Antibody Fv design against an HTH arsR-type domain-containing protein

The starting design was an antibody Fv that sat across helices and loops of its target, an HTH arsR-type domain-containing protein. All structures and binding changes described here were computed, not measured.

Target sequence: MPSKAAHRFAVPPRPANLPDPLPEPAPEDIRLETALGALSEPLRLYIVRELLLHSEEFDHPCGWFGIDRPKSSLTHHFKALRDAGLIRQRQYGLERRSHVRIEDLDTRFPGLLDLVAEWSPAEAD

Starting design: VH: QVQLVQSGAEVKKPGSSVKVSCKASGYSFTDLPMHWVRQAPGQGLEWIGVIIPYIDDAAYNQKFKGRATITADKSTSTAYMELSSLRSEDTAVYYCARKNYDKKRRRATEAVWGQGTLVTVSS VL: QIQLTQSPSSLSASVGDRVTITCSASSSVSSMYWYQQKPGKAPKAWIYKTSNLASGVPSRFSGSGSGTDYTLTISSLQPEDFATYYCQQLYNAPYTFGGGTKVEIK

Computed backbone of the complex, before any changes:
């Protein structure tokens, strides 16, 4: 369906033979206030922006983001994003990888991901 | 375009500290991570760490944890790398680097490097 | 944690030769980044995301690869190409570099 999202965001091709995703809400169960709540935390907003703007492959491990926080804290933040429907995660052996559910979110909330991608916190004021 | 201008060369004694600065211009300093890399004379490149000014988060190569401190001053668009307990093997050129950014395409592109800062540690 | 092994560590070649430099990762990475460095100068971005030439890089350079094995190729070596080339992975911190490949004129 919306190949149009691929023009606005870095959307690498889906590989074959993927593990099943970790538990997440169905697209119709994603709520705007839950998504906005998850994005209100600066670290989670950074994670989503990096995936939208800088993805080099289908999904990325935690170490790709260059964040030095305790593992339990990072697990909490990624879980909050996944539970909100913002990212999808898969377990590849001992490593979890993540990507933004671009098509689901662009269909459900047109313009939300564009707002996230265009936002600049400092010098933009 | 993005430009990275670093502080000047320093000569230090073993056991002291050095703080190298890297001033960014061009567009938003806060949006993109800033990396620090060093190169000892005649040697290869070594990644020290990165700062993400937006979330005030820094991550380090394990080799430098406990000695390196990477910080940012958003008001001056300047990143800093401080290395303490200097030894002779810390003699190197220290570089800052970050990705260039194509605002129109919303994509990071090739890296831009500072000119380098020579730090010499000798007795 | 991901180690990058460049081969060869150095090479001598004549103007006009085809030169291939390899970079092997200890585990799979998504892409590879390449830098050219001349003595006394800062590294320059050369190839980003495996195959994209940085601004101003001549078309005789190309990059390819996937998984653990990546290459930088110079189709017809020119005098200005004598430099050291480094690969780097940005897949998983720490963002390690290869040991470098020095390209010299024969």
């Amino acid at each position: 369906m919306p190949s149009k999202a691929a023009h606005r965001f870095a959307v690498p091709p889906r590989p074959a033979n993927l593990p099943d995703p970790l538990p997440e809400p169905a697209p119709e169960d994603i709520r705007l206030e839950t998504a906005l709540g998850a994005l209100s935390e600066p670290l989670r907003l950074y994670i989503v922006r990096e995936l939208l703007l800088h993805s080099e492959e289908f999904d990325h491990p935690c170490g790709w983001f260059g964040i030095d926080r305790p593992k339990s804290s990072l697990t909490h933040h990624f879980k909050a994003l996944r539970d909100a429907g913002l990212i999808r995660q898969r377990q590849y052996g001992l490593e979890r990888r993540s990507h933004v559910r671009i098509e689901d979110l662009d269909t459900r909330f047109p313009g939300l991901l564009d707002l996230v991608a265009e936002w600049s916190p400092a010098e933009a004021d | 375009q993005v430009q990275l201008v670093q502080s000047g060369a320093e000569v230090k004694k073993p056991g002291s500290s050095v703080k190298v600065s890297c001033k960014a211009s061009g567009y938003s300093f806060t949006d993109l991570p800033m990396h620090w890399v060093r190169q000892a004379p005649g040697q290869g490149l070594e990644w020290i760490g990165v700062i993400i000014p937006y979330i005030d988060d820094a991550a380090y190569n394990q080799k430098f944890k406990g000695r390196a401190t990477i910080t940012a001053d958003k008001s001056t668009s300047t990143a800093y790398m401080e290395l303490s307990s200097l030894r002779s093997e810390d003699t190197a050129v220290y570089y800052c680097a970050r990705k260039n950014y194509d605002k129109k395409r919303r994509r990071a592109t090739e890296a831009v490097w500072g000119q380098g800062t020579l730090v010499t540690v000798s007795s | 944690q991901i180690q990058l092994t460049q081969s060869p560590s150095s090479l001598s070649a004549s103007v006009g030769d085809r030169v291939t430099i390899t970079c092997s990762a200890s585990s799979s990475v998504s892409s590879m980044y390449w830098y050219q460095q001349k003595p006394g100068k800062a590294p320059k971005a050369w190839i980003y995301k495996t195959s994209n030439l940085a601004s101003g890089v001549p078309s005789r350079f190309s990059g390819s690869g996937s998984g653990t094995d990546y290459t930088l190729t110079i189709s017809s070596l020119q005098p200005e190409d004598f430099a050291t080339y480094y690969c780097q992975q940005l897949y998983n911190a720490p963002y390690t570099f290869g040991g470098g490949t020095k390209v010299e004129i024969k």

Numbering is sequential along each chain, and antibody residues are marked heavy or light. In CDR-H2, heavy Ile52, Tyr54 and Ile55 gathered around target Tyr46, while heavy Asp57 and Lys65 paired with target Arg69 and Asp68. In CDR-H3, heavy Arg106 formed salt bridges with target Asp114 and Glu118. CDR-L1 faced target Glu56 and Glu57, and CDR-L3 hydrogen-bonded to the backbone of target Gly63, Trp64 and Gly66. This design was the first template, meaning the best design so far, on which each trial was built and against which it was judged.

The first trial made heavy Ile55Val in CDR-H2, where isoleucine rested against target Pro42, Leu43 and Tyr46. Our model suggested that the mutation did not affect recognition of the target, and it was not kept. Valine held Pro42 and Leu43 but no longer reached Tyr46, so that particular contact appeared dispensable.

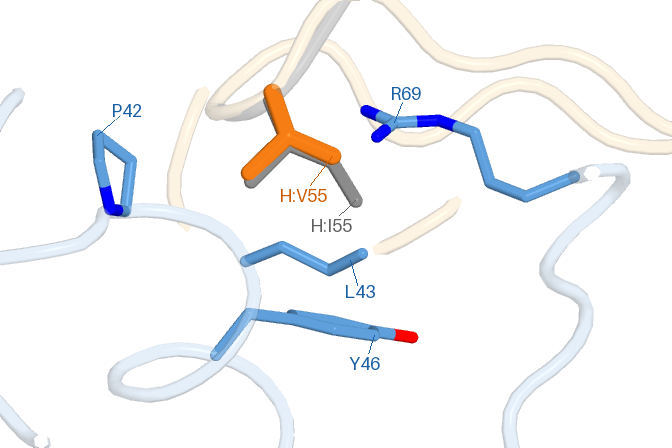
Heavy Ile55Val, with the old side chain in gray, the new one in orange, and target Pro42, Leu43, Tyr46 and Arg69 in blue. Each close-up shows one of several predicted models, with close polar atoms joined by dashes; some don't hold up in repeat predictions, and the text doesn't count them.

The second trial combined heavy Ile52Leu + Tyr54Leu + Ala59Phe. Heavy Ile52 had touched target Tyr46, heavy Tyr54 had lain among target Pro42, Leu45, Tyr46, Trp119 and Pro121, and heavy Ala59 had met target Asp68. Modeling suggested that the antibody lost a great deal of affinity, and the template stood. The complex could not be modeled reliably, leaving no new contacts to inspect. Losing an aromatic ring from a hydrophobic patch was a plausible cause, but the mutations could not be separated.

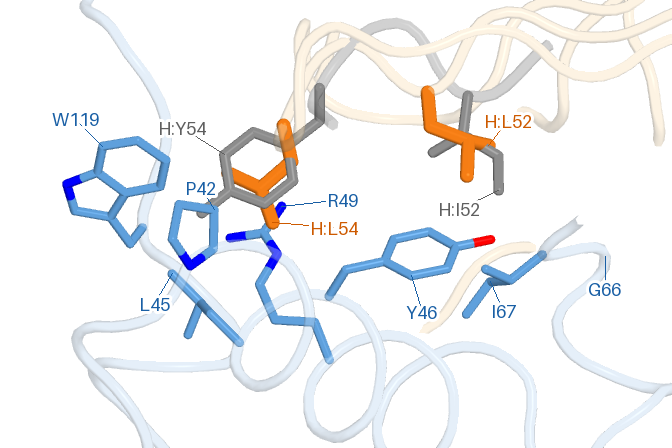
Heavy Ile52Leu + Tyr54Leu, with target residues including Pro42, Leu45, Tyr46 and Trp119.

Next came heavy Tyr54Asp + light Tyr33Ile + light Tyr91Phe. Heavy Tyr54 had occupied that same patch, and light Tyr33 had hydrogen-bonded to target Glu56. Light Tyr91 had touched target Glu57 and Pro61 and hydrogen-bonded to target Glu95 and Arg97. Predicted binding was far worse than that of the template, and the set was dropped. Again no trustworthy pose emerged. A carboxylate among hydrophobic side chains would probably be costly, although the lost light-chain hydroxyls may also have mattered.

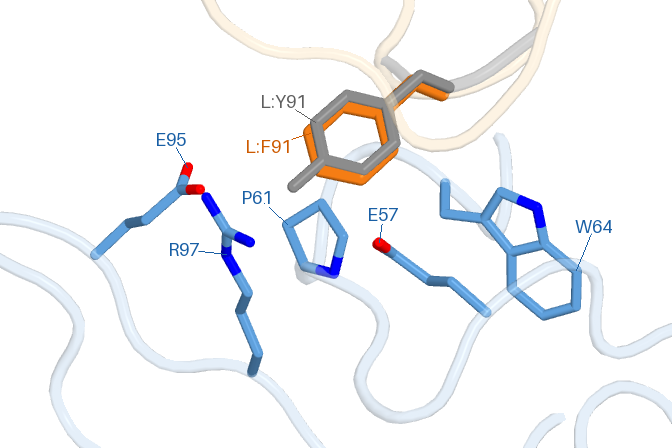
Light Tyr91Phe, with target Glu57, Pro61, Trp64, Glu95 and Arg97.

Light Leu90Phe changed a CDR-L3 residue that only grazed target Trp64. The model indicated no effect on recognition, so leucine stayed. Phenylalanine made equally little contact, suggesting that its bulk had nothing to engage. Elsewhere, heavy Arg106 gained a hydrogen bond to the backbone of target Arg8, and heavy Lys65 lost its salt bridge with target Asp68.

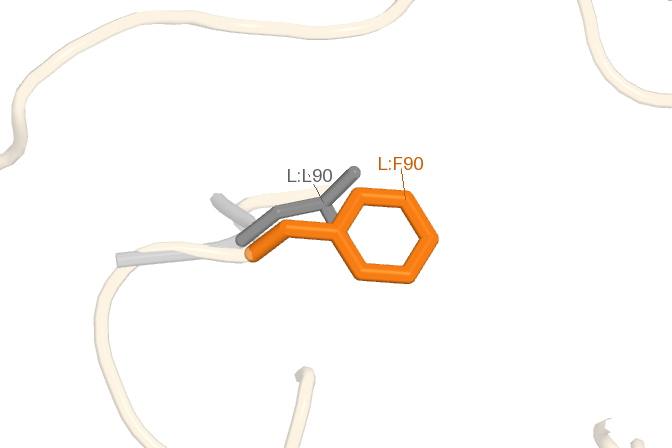
Light Leu90Phe, with no target residue near enough to be drawn.

Heavy Lys99Arg replaced a CDR-H3 lysine that scarcely reached target Glu56. In the model the antibody retained its affinity, and the template was unchanged. Arginine formed a salt bridge with Glu56, whose benefit may have been offset by the cost of stripping water from both charges.

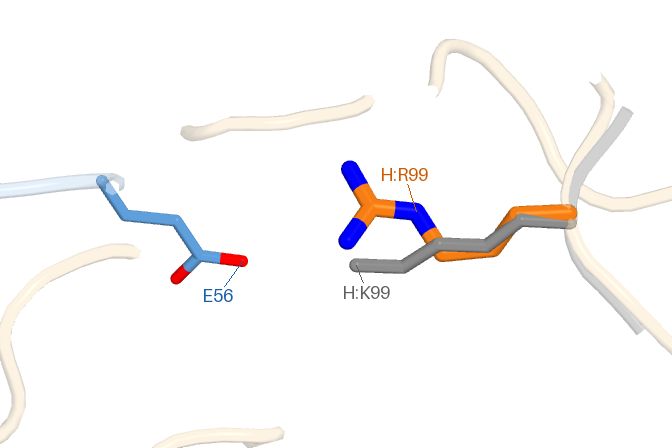
Heavy Lys99Arg beside target Glu56.

Light Ser30Arg altered a CDR-L1 serine that hydrogen-bonded to target Glu56 and lay against target Glu57. Computed binding was worse than the template's, and the mutation was discarded. Arginine made a salt bridge with Glu57, but gave up the bond to Glu56 and came close to target Arg97. The lost bond and the repulsion between like charges probably outweighed the new pairing.

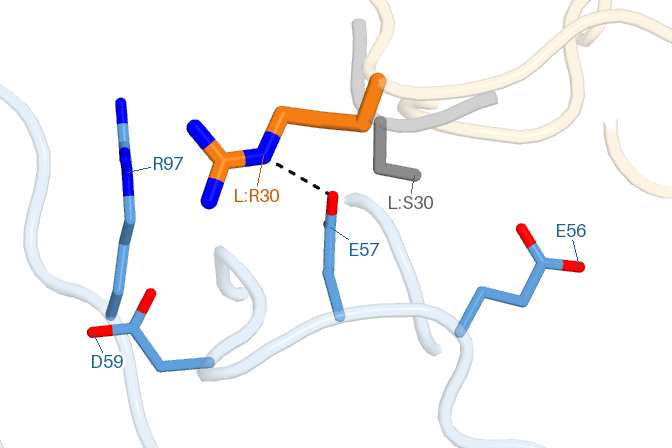
Light Ser30Arg, with target Glu56, Glu57, Asp59 and Arg97.

Light Leu90Val returned to the leucine at the fringe of target Trp64. Our model suggested that recognition was unaffected, and valine was not adopted. It too only brushed Trp64, while heavy Arg107 gained contact with target Phe9. With both larger and smaller hydrophobic residues tolerated, this side chain seemed to contribute little.

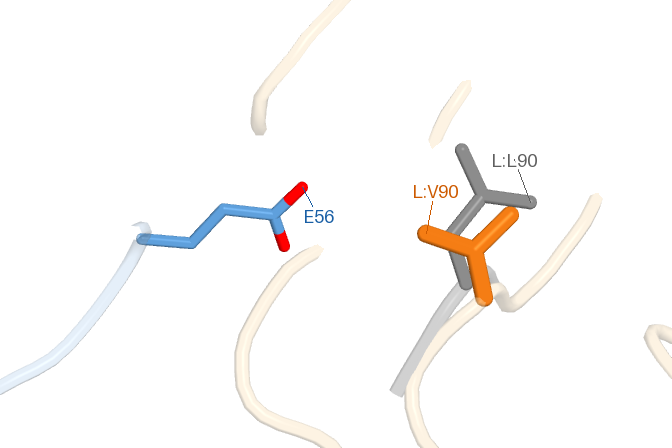
Light Leu90Val, with target Glu56.

Light Tyr91His changed the CDR-L3 ring that touched target Glu57 and Pro61 and bonded to target Glu95 and Arg97. Modeling suggested that affinity was retained, and tyrosine remained in the template. Of those partners histidine kept only Pro61, and its backbone hydrogen-bonded to that of target Trp64. Either the tyrosine's polar contacts were worth little or the backbone bond compensated.

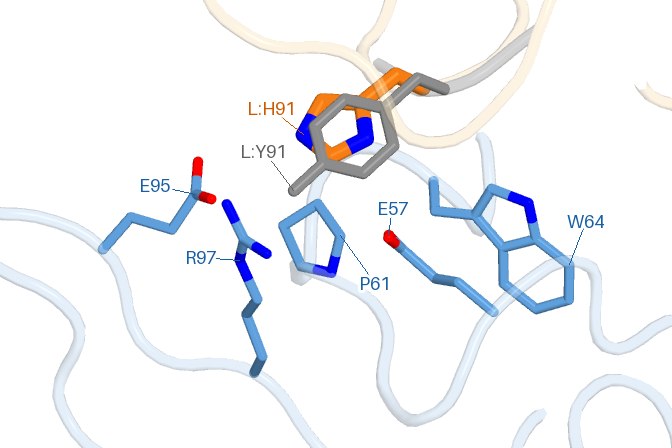
Light Tyr91His among target Glu57, Pro61, Trp64, Glu95 and Arg97.

Heavy Ser28Thr added a methyl group to a CDR-H1 residue in marginal contact with target Ser120 and Glu123. Predicted binding was on par with that of the template, which stayed as it was. Threonine skimmed target Ser120 and Ala122, consistent with a peripheral position, and heavy Arg106 stopped packing against target Glu118.

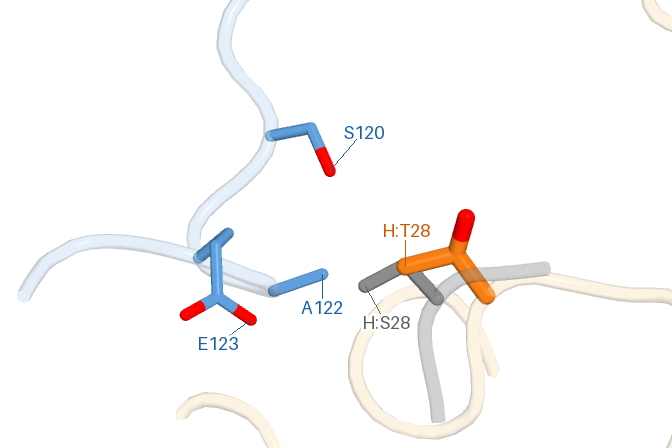
Heavy Ser28Thr, with target Ser120, Ala122 and Glu123.

The tenth trial combined heavy Ser28Thr + Tyr54Phe + Ala108Val. The serine had bordered target Ser120 and Glu123, the tyrosine had sat in the hydrophobic patch, and the CDR-H3 alanine had touched target His54. The model indicated enhanced recognition, and this design became the template.

Threonine remained peripheral, phenylalanine exchanged target Pro42 for Arg49 while keeping the rest of the patch, and valine still met His54. Heavy Asp57 lost its hydrogen bond to the backbone of target Asp68. Since heavy Ser28Thr alone had been neutral, better hydrophobic packing at the other sites was a reasonable guess, but this trial isolated neither.

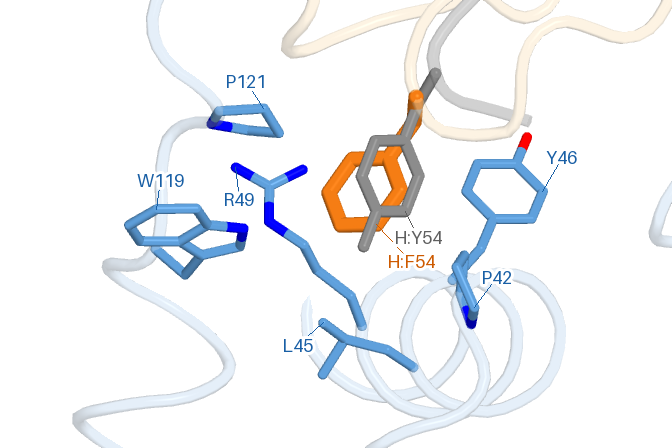
Heavy Tyr54Phe, with target Pro42, Leu45, Tyr46, Arg49, Trp119 and Pro121.

Light Asn92Ser shortened a CDR-L3 residue lying against target Gly63. Modeling suggested that the antibody gained affinity, and the mutation was carried forward. Serine kept the same contact, and heavy Arg106 gained a hydrogen bond to the backbone of target Arg8. That bond had also appeared with light Leu90Phe without a net benefit, so the contacts did not clearly explain the gain.

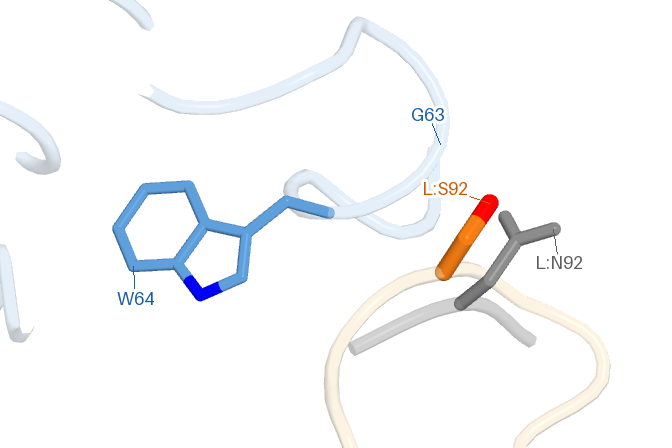
Light Asn92Ser beside target Gly63 and Trp64.

Heavy Lys99Glu reversed the charge of a residue that, in this template, only grazed target Trp64. Computed binding was better than the template's, and glutamate was adopted. It made just a glancing contact with target His54, but the interface shifted elsewhere. Heavy Phe29 and Asp31 settled against target Ser120, and heavy Arg106 against target Asp114, while heavy Thr30, Ile55 and Ala59 lost contact with target Pro121, Pro42 and Asp68, respectively. The effect was probably indirect, perhaps through the shape of the strongly basic CDR-H3, which arginine at this position would have left equally charged.

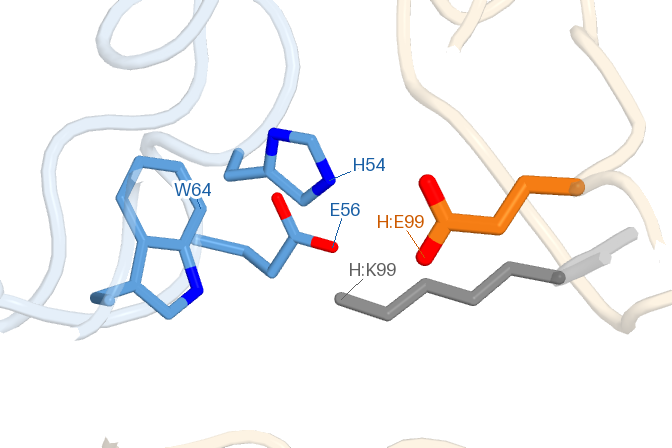
Heavy Lys99Glu, with target His54, Glu56 and Trp64.

Heavy Asp57Asn neutralized the CDR-H2 residue paired with target Arg69. Our model suggested no change in recognition, and aspartate stayed. Asparagine lost the salt bridge but touched target Ile67 and hydrogen-bonded to the backbone of target Asp68. Heavy Ile55 also reached Ile67, while heavy Arg106 ceased packing against target Asp114. The gains and losses appeared to balance.

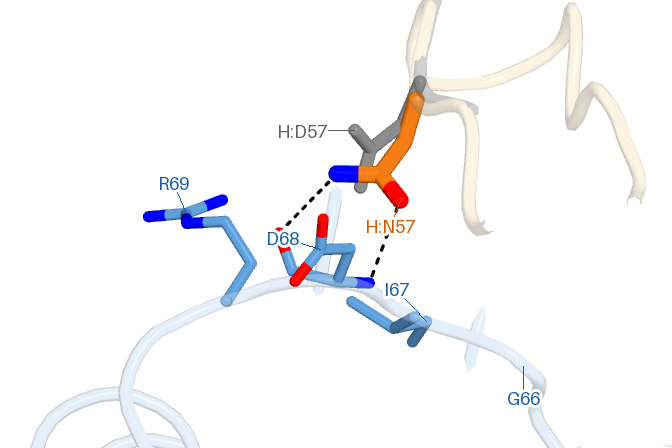
Heavy Asp57Asn, with target Gly66, Ile67, Asp68 and Arg69.

Heavy Phe54Tyr restored the hydroxyl to the ring lying among target Leu45, Tyr46, Arg49, Trp119 and Pro121. The antibody was predicted to retain its affinity, and the template kept phenylalanine. Tyrosine touched the same residues, although heavy Arg106 again lost its packing against target Asp114. The hydroxyl therefore seemed unimportant, which pointed toward heavy Ala108Val, or a combined effect, in the tenth trial without proving either.

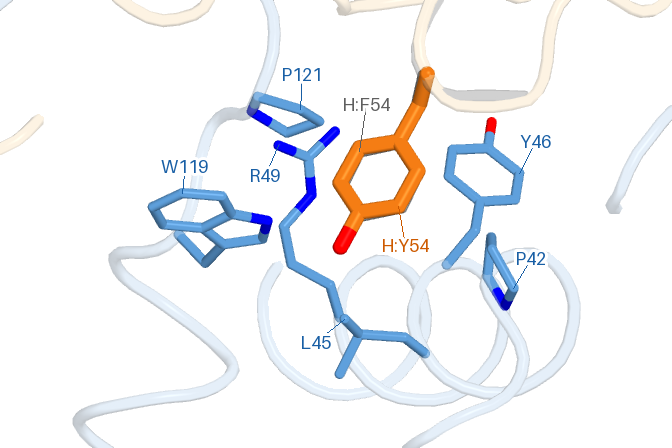
Heavy Phe54Tyr among target Pro42, Leu45, Tyr46, Arg49, Trp119 and Pro121.

Light Ser92Phe put a large ring in place of the serine against target Gly63. Modeled binding matched that of the template, and serine was kept. Phenylalanine also met Gly63, while light Tyr91 lost its backbone hydrogen bond with target Trp64. Because so bulky a residue did as well, small size alone was unlikely to explain serine's advantage over asparagine.

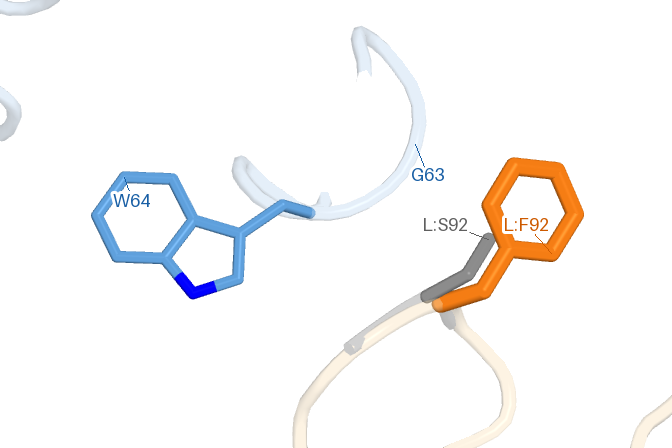
Light Ser92Phe beside target Gly63 and Trp64.

The best design overall carried heavy Ser28Thr + Tyr54Phe + Lys99Glu + Ala108Val and light Asn92Ser. Its predicted binding was far better than that of the starting design, and its interface was modeled with confidence.

Final design: VH: QVQLVQSGAEVKKPGSSVKVSCKASGYTFTDLPMHWVRQAPGQGLEWIGVIIPFIDDAAYNQKFKGRATITADKSTSTAYMELSSLRSEDTAVYYCARENYDKKRRRVTEAVWGQGTLVTVSS VL: QIQLTQSPSSLSASVGDRVTITCSASSSVSSMYWYQQKPGKAPKAWIYKTSNLASGVPSRFSGSGSGTDYTLTISSLQPEDFATYYCQQLYSAPYTFGGGTKVEIK

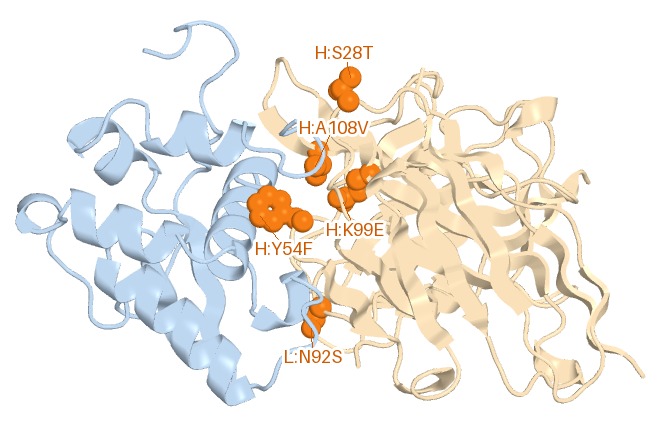
The final complex, with the target in pale blue, the antibody in pale orange, and side chains that differ from the start as orange spheres.

The predictions favored an aromatic ring, phenylalanine or tyrosine, at heavy 54 against target Leu45, Tyr46, Trp119 and Pro121, flanked by aliphatic residues at heavy 52 and 55. In CDR-H3 they preferred glutamate to lysine at heavy 99. Valine at heavy 108, which finally lay against target Leu53 and His54, was favored only as part of a combination. Light 91 accepted tyrosine or histidine against target Pro61, light 92 did better with serine or phenylalanine than with asparagine, and heavy 57 took aspartate or asparagine. The salt bridges of heavy Arg106 and the bonds from light Ala93 and Tyr95 to the target backbone largely persisted, though these residues were never varied.

The predictions argued against arginine at light 30, near target Arg97, and against the combinations that removed the ring at heavy 54. They gave no reason to vary light 90 or heavy 28 alone, or to add a salt bridge merely because an acidic target residue lay within reach.